User: The site on this DUF1987 domain-containing protein from a Bacteroidales bacterium is mostly helical, with many charged side chains around a few hydrophobic ones. How can a nanobody cover the greasy parts while satisfying the charges?

Target: MKDLRIEGTKYTPEIIFDCTNKHFSISGNSRPENADAFFKEVFNWFEINGEEVMKLDAVGLIIDLEYFNSSSSKQILNILYKLEYLNPNNTVIKWYYDDEDEEILDAGKEFEEVTSLSFEFHKKR

Starting nanobody: QVQLVESGGGLVQAGGSLRLSCAASGFTFPITATRWYRQAPGKEREWVAAIRHSDGKTYYADSVKGRFTISRDNAKNTVYLQMNSLKPEDTAVYYCNVKEKDSSGRSSFYWGQGTQVTVSA

Here is the predicted structure of the unmutated complex.
Amino acid sequence: MKDLRIEGTKYTPEIIFDCTNKHFSISGNSRPENADAFFKEVFNWFEINGEEVMKLDAVGLIIDLEYFNSSSSKQILNILYKLEYLNPNNTVIKWYYDDEDEEILDAGKEFEEVTSLSFEFHKKR
Amino acid sequence: QVQLVESGGGLVQAGGSLRLSCAASGFTFPITATRWYRQAPGKEREWVAAIRHSDGKTYYADSVKGRFTISRDNAKNTVYLQMNSLKPEDTAVYYCNVKEKDSSGRSSFYWGQGTQVTVSA
């Protein structure tokens, strides 16, 4: 029931998971030195709050990253599979991309293909 | 009308190997991805591995990376999960799931009935 709020840095994303206000976002840049360690807090939050996420009638996860490395990509995919388990029918991934950044768009399309989640692709420009 | 048949489960000692199969038939549109999930008694069903059919790229949960290999035989419409170095914590019912994508880009998902894997000490 407690929200997750991680402040962004130059190297790590801002993360907000708020069931009360139905606001879920990962934004900024993700190149943590140890992605497993950084994202552990996110998965701990799911351990505690998973039942509340299951009950939501809408989960709109905003992914608005300017950059993420391969270790972060794995962690993002793991988060997507966690949401697929917890609330498959009411989850929409809102994937933001800059039109000039084909790699970000391509990564979103890849994740859409290998998961069962609904995606919306939002061009920032 | 899409049918999935899992096979290859059974009882094996720790350290042993099993190969699971997921044979798909009756699909009208291309299958674009196949995933394996597992569920132990009293636990959440968890994702294990996935294969993207367009290029064969594979994805693994951390708990099985390096021990399990997902692969596909296009000629037989069959996806395999090779499980090596099995541990008692791998004991679960294993389910395959396929994603069928129609010409409009709309996806449908189909589950198999599951196959039991039991790993004894």
């Amino acid at each position: 029931m407690k929200d997750l709020r991680i402040e962004g840095t130059k190297y790590t994303p801002e993360i907000i998971f708020d069931c009360t206000n139905k606001h879920f976002s990962i934004s900024g840049n993700s190149r943590p030195e140890n992605a497993d360690a950084f994202f552990k807090e996110v998965f701990n939050w799911f351990e505690i709050n998973g039942e509340e996420v299951m009950k939501l009638d809408a989960v709109g996860l905003i992914i608005d990253l300017e950059y993420f490395n391969s270790s972060s990509s794995k962690q993002i995919l793991n988060i997507l599979y966690k949401l697929e388990y917890l609330n498959p029918n009411n989850t929409v991934i809102k994937w933001y991309y800059d039109d000039e950044d084909e790699e970000i768009l391509d990564a979103g399309k890849e994740f859409e293909e290998v998961t069962s989640l609904s995606f919306e692709f939002h061009k920032k420009r | 009308q899409v049918q999935l048949v899992e096979s290859g489960g059974g009882l094996v000692q720790a350290g042993g190997s099993l190969r699971l199969s997921c044979a798909a038939s009756g699909f009208t549109f291309p299958i674009t991805a196949t995933r394996w999930y597992r569920q132990a008694p009293g636990k959440e069903r968890e994702w294990v591995a996935a294969i993207r059919h367009s290029d064969g790229k594979t994805y693994y949960a951390d708990s099985v990376k390096g021990r399990f290999t997902i692969s596909r035989d296009n000629a037989k419409n069959t996806v395999y999960l090779q499980m090596n170095s099995l541990k008692p914590e791998d004991t679960a019912v294993y389910y395959c799931n396929v994603k069928e994508k129609d010409s409009s880009g709309r996806s449908s998902f189909y589950w198999g009935q599951g196959t039991q894997v039991t790993v004894s000490a």

Reply: Polar groups that lose their water generally need new partners, so each edit is a question of both shape and chemistry. All structures and binding outcomes here are computed by a model, not measured. Numbering is sequential along each chain, with no antibody scheme.

User: The binder's R35, in CDR1, forms a salt bridge with target E84 and hydrogen bonds to target S116 and the V114 backbone. What does R35Q do?

Reply: It brings a large predicted loss, and the model finds no reliable binding arrangement. Glutamine, shorter and neutral, probably cannot span those partners.

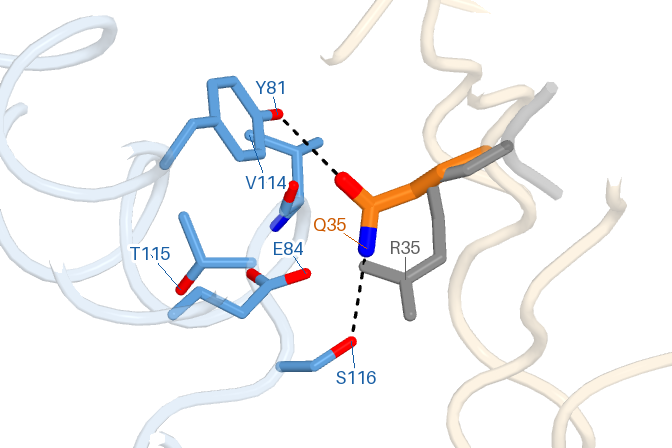
R35Q near target E84, V114 and S116, with the old side chain gray, the new orange and target residues blue. Dashes in these pictures mark polar contacts in a single prediction; the description keeps to bonds found in a majority of the models.

User: What about S54G in CDR2, where serine makes no consistent target contact?

Reply: The variant is far less likely to bind, by the model, and its placement is uncertain. Contacts don't explain this, though glycine may loosen the loop.

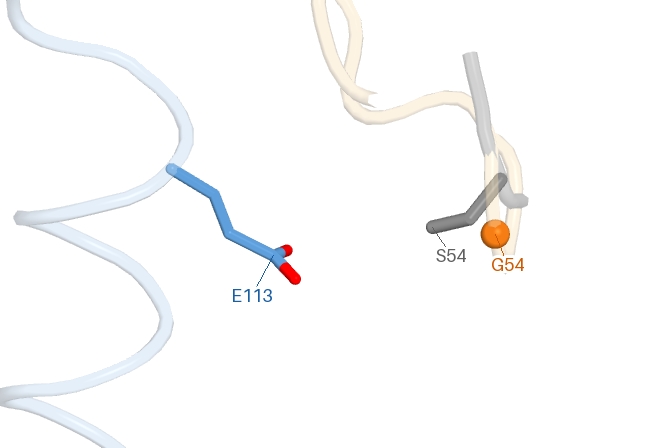
S54G with target E113.

User: In CDR3, F109 rests against target S116. And F109G?

Reply: It scores below the start. Glycine makes no lasting contact, suggesting that the ring provides useful packing.

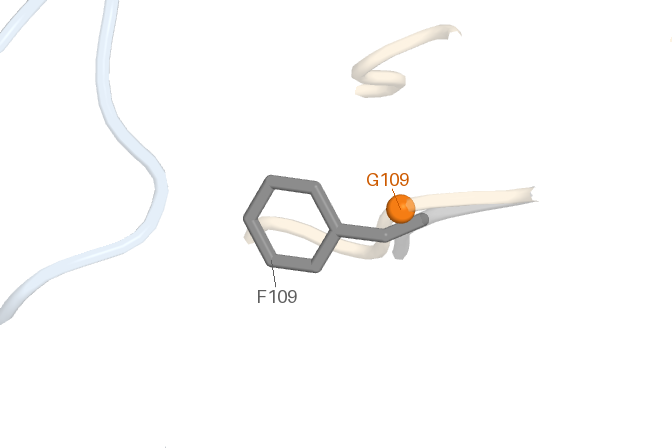
F109G, with the old binder laid onto the new pose.

User: CDR2's R52 lies against target E110, E113 and V114, pairing its charge with E113. How does R52F fare?

Reply: It is predicted to diminish binding sharply, leaving no dependable complex. A rigid, nonpolar ring probably fits poorly beside two glutamates.

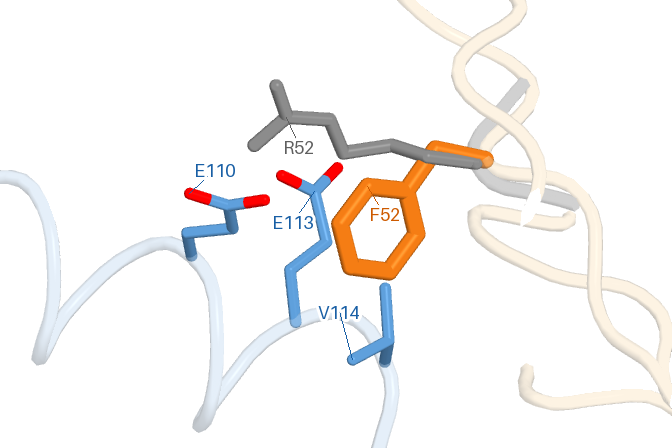
R52F laid onto the earlier pose, with target E110, E113 and V114.

User: H53L/F109Y changes a CDR2 histidine with no stable target contact and the ring on target S116. What happens?

Reply: The pair scores far below the start and cannot be docked with confidence. This variant alone cannot assign the blame to either edit.

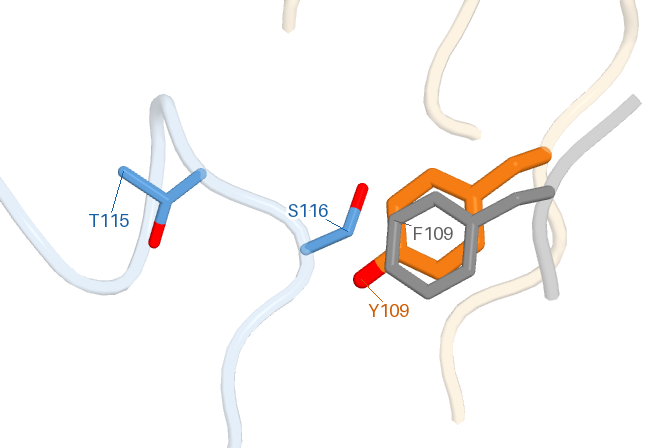
F109Y with target T115 and S116.

User: What if R35L replaces the arginine that links target E84, V114 and S116?

Reply: That is expected to reduce affinity. Leucine packs against target V114 and T115, and the binder's N97 and F109 gain contacts, but its Y59 loses a hydrogen bond to target E110. Packing apparently cannot replace arginine's polar network.

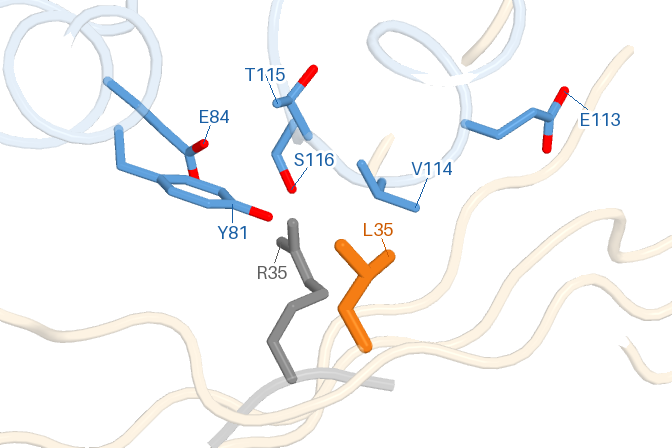
R35L near target E84, V114, T115 and S116.

User: And D55N, at a CDR2 position with no regular target partner?

Reply: Predicted binding is essentially unchanged. Asparagine finds no partner either, so the charge seems unimportant. The start remains the best design so far.

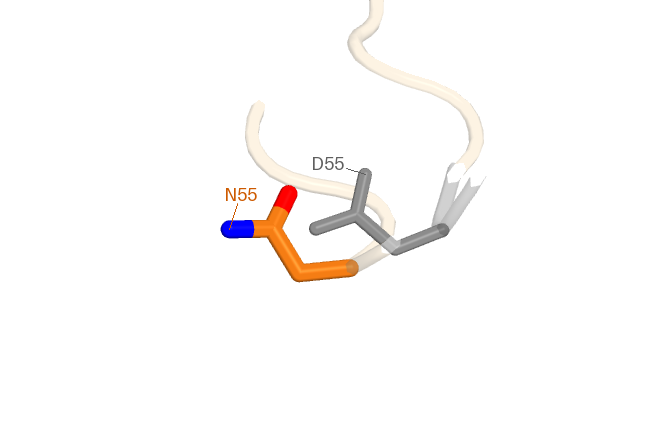
D55N, with no target residue close enough to draw.

User: R52N/S108T replaces the arginine paired with target E113 and a CDR3 serine lacking steady contacts. What is the result?

Reply: It is a predicted gain, and both edits carry forward. N52 hydrogen bonds to target E110, while T108 has no persistent contact. The gain comes although the binder's R35 loses its bond to target S116 and its D55 nears target E110. A compact amide may suit this acidic patch, but neither edit is tested alone.

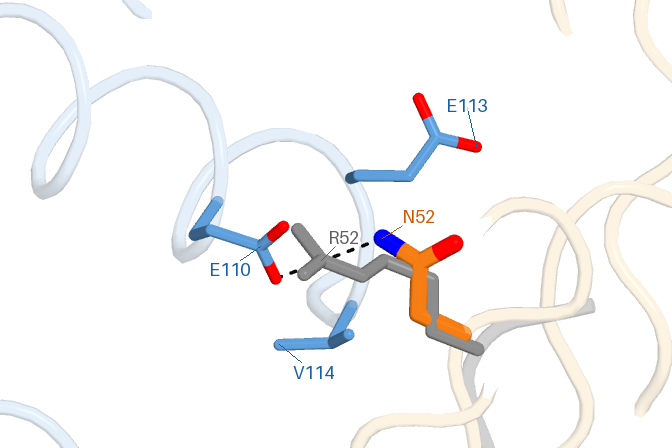
R52N with target E110, E113 and V114.

User: In this design, CDR1's T32 hydrogen bonds to target E113, and CDR3's K101 forms a salt bridge with it. What about T32R/K101G?

Reply: It scores below the best design so far. R32 merely leans on that glutamate, and G101 loses touch with it. Losing both polar links is a plausible cause, though the edits cannot be separated.

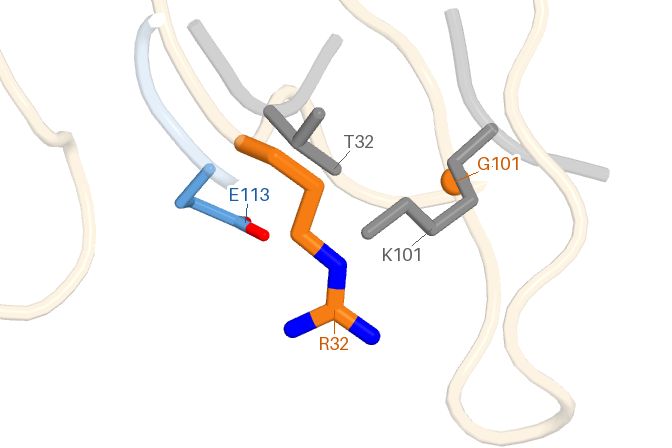
T32R/K101G with target E113.

User: CDR2's K57 starts out paired with target E110 but now only grazes it. What does K57I do?

Reply: It is predicted to boost binding and joins the best design so far. Isoleucine also just brushes that glutamate, while the binder's K99 gains a salt bridge with target E113. The benefit may therefore be indirect.

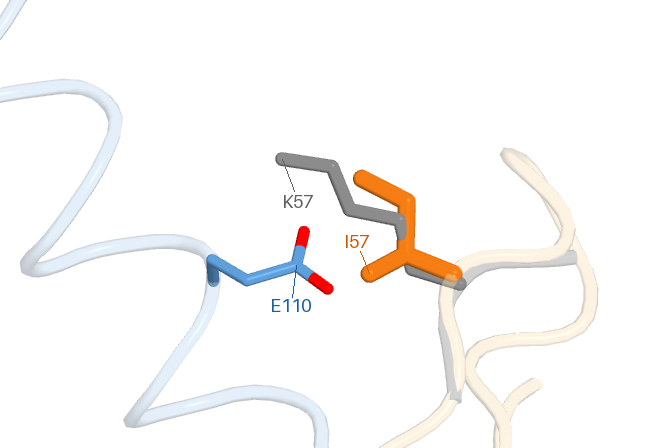
K57I with target E110.

User: How about F109Y alone, changing the ring that meets target S116?

Reply: The model rates it about level, and it is not kept. Tyrosine makes the same contact, so either ring seems adequate. This casts suspicion on H53L in the earlier pair, although the background differs.

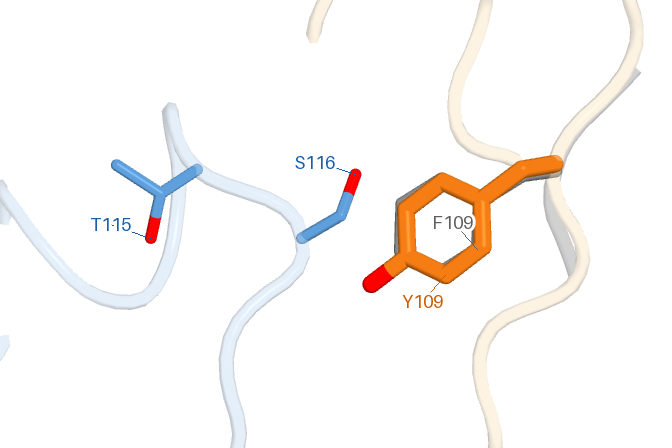
F109Y beside target T115 and S116.

User: The binder's R35 still holds target E84 and the V114 backbone. What of R35W?

Reply: The predicted loss is large, with no convincing bound structure. Tryptophan lacks the charge and may be too broad for the space.

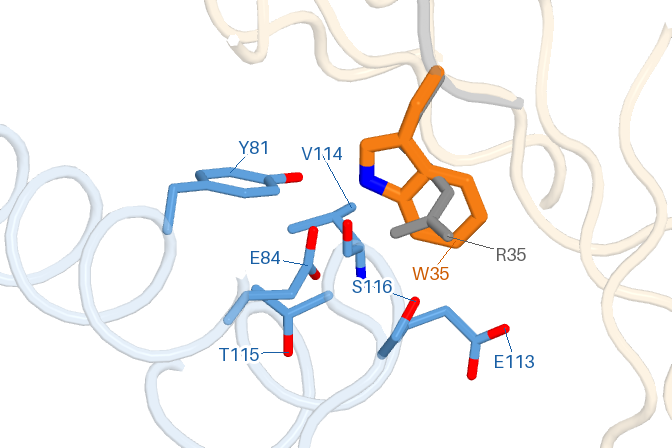
R35W laid onto the earlier pose, near target Y81, E84 and V114.

User: And R35S, putting a small side chain opposite those same partners?

Reply: It is less likely to bind, by the model. Serine only skims target E113, and the nanobody shifts. Its Y37 gains contacts with target E84 and S116, but its T32 and N52 lose their hydrogen bonds. Serine is presumably too short to stand in for arginine.

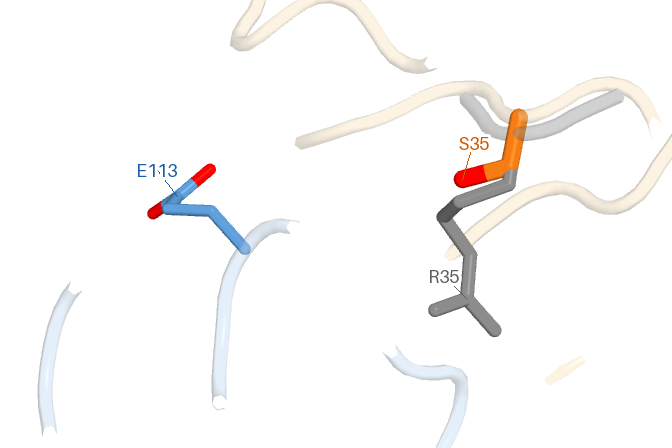
R35S with target E113, the old binder laid onto the new pose.

User: The binder's D55 now sits near target E110, another negative charge. What does D55G do?

Reply: It is expected to reduce affinity greatly. Glycine has no steady contact, and although the binder's A33 and H53 engage target E113, its T32 and N52 lose their hydrogen bonds. Since asparagine is tolerated here in the starting design, added loop flexibility is a likelier cause than lost charge.

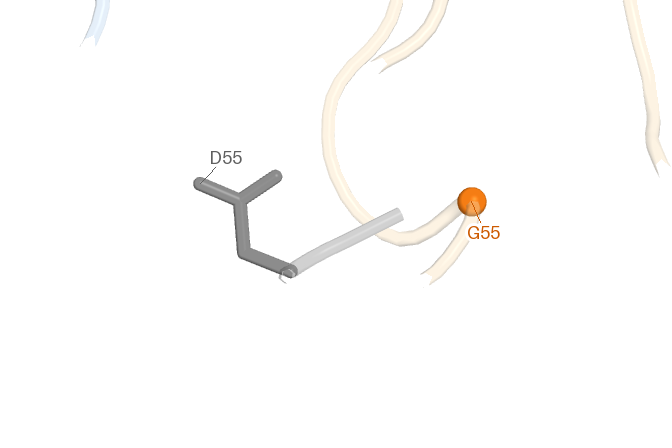
D55G, with the old binder laid onto the new pose.

User: CDR2's Y59 lies against target L77, E110 and V114, and hydrogen bonds to that glutamate. How does Y59F fare?

Reply: It scores above the best design so far and is kept. Phenylalanine retains the packing without the hydrogen bond, while the binder's I57 settles against target E110 and its K99 against target E113. Dropping the hydroxyl may allow a closer fit on this partly hydrophobic patch.

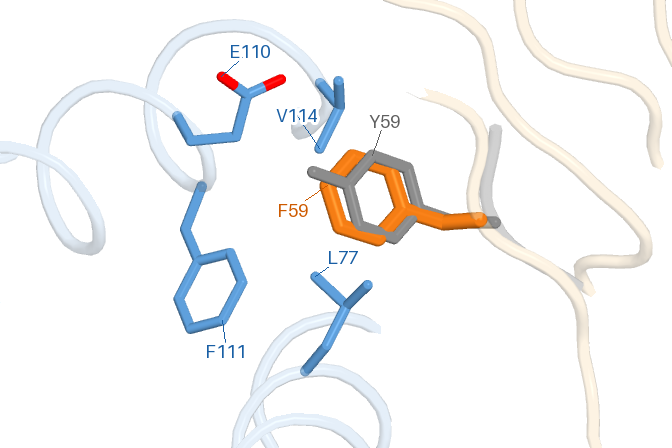
Y59F with target L77, E110, F111 and V114.

User: Which design is best overall?

Reply: R52N/K57I/Y59F/S108T, which has a confidently modelled interface and is predicted to be far more likely to bind than the start.

Its sequence: QVQLVESGGGLVQAGGSLRLSCAASGFTFPITATRWYRQAPGKEREWVAAINHSDGITFYADSVKGRFTISRDNAKNTVYLQMNSLKPEDTAVYYCNVKEKDSSGRSTFYWGQGTQVTVSA

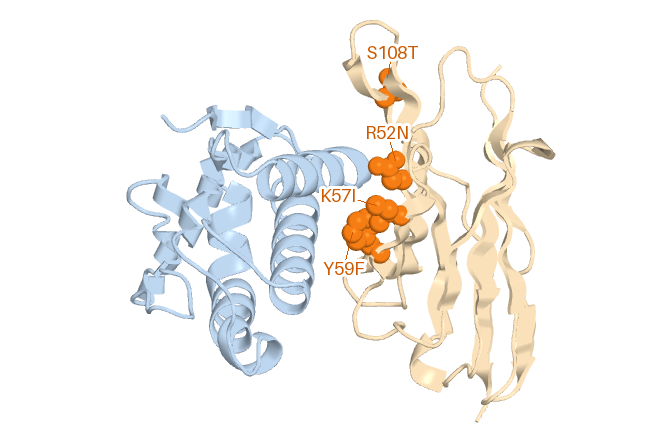
The final complex, with the target pale blue, the binder pale orange and the changed side chains as orange spheres.

User: So what does this target want from a binder?

Reply: The predictions favor arginine at binder position 35, reaching target E84 and the V114 backbone. Around target E110 and E113, they favor hydrogen bond donors and positive charges, supplied by the binder's T32, N52, K99 and K101. They also favor nonpolar packing, with binder F59 over target L77 and V114, binder I57 against target E110, and an aromatic ring at 109 on target S116. The framework adds contacts that no edit tests: Y37 with target E84, E44 with target K82 and Y85, and W47 with target L77 and Y81.

The predictions argue against replacing the binder's R35, putting phenylalanine at 52, or removing the polar contacts at 32 and 101 together. They also disfavor glycine at 54, 55 or 109, even where the original side chain makes no favorable contact with the target.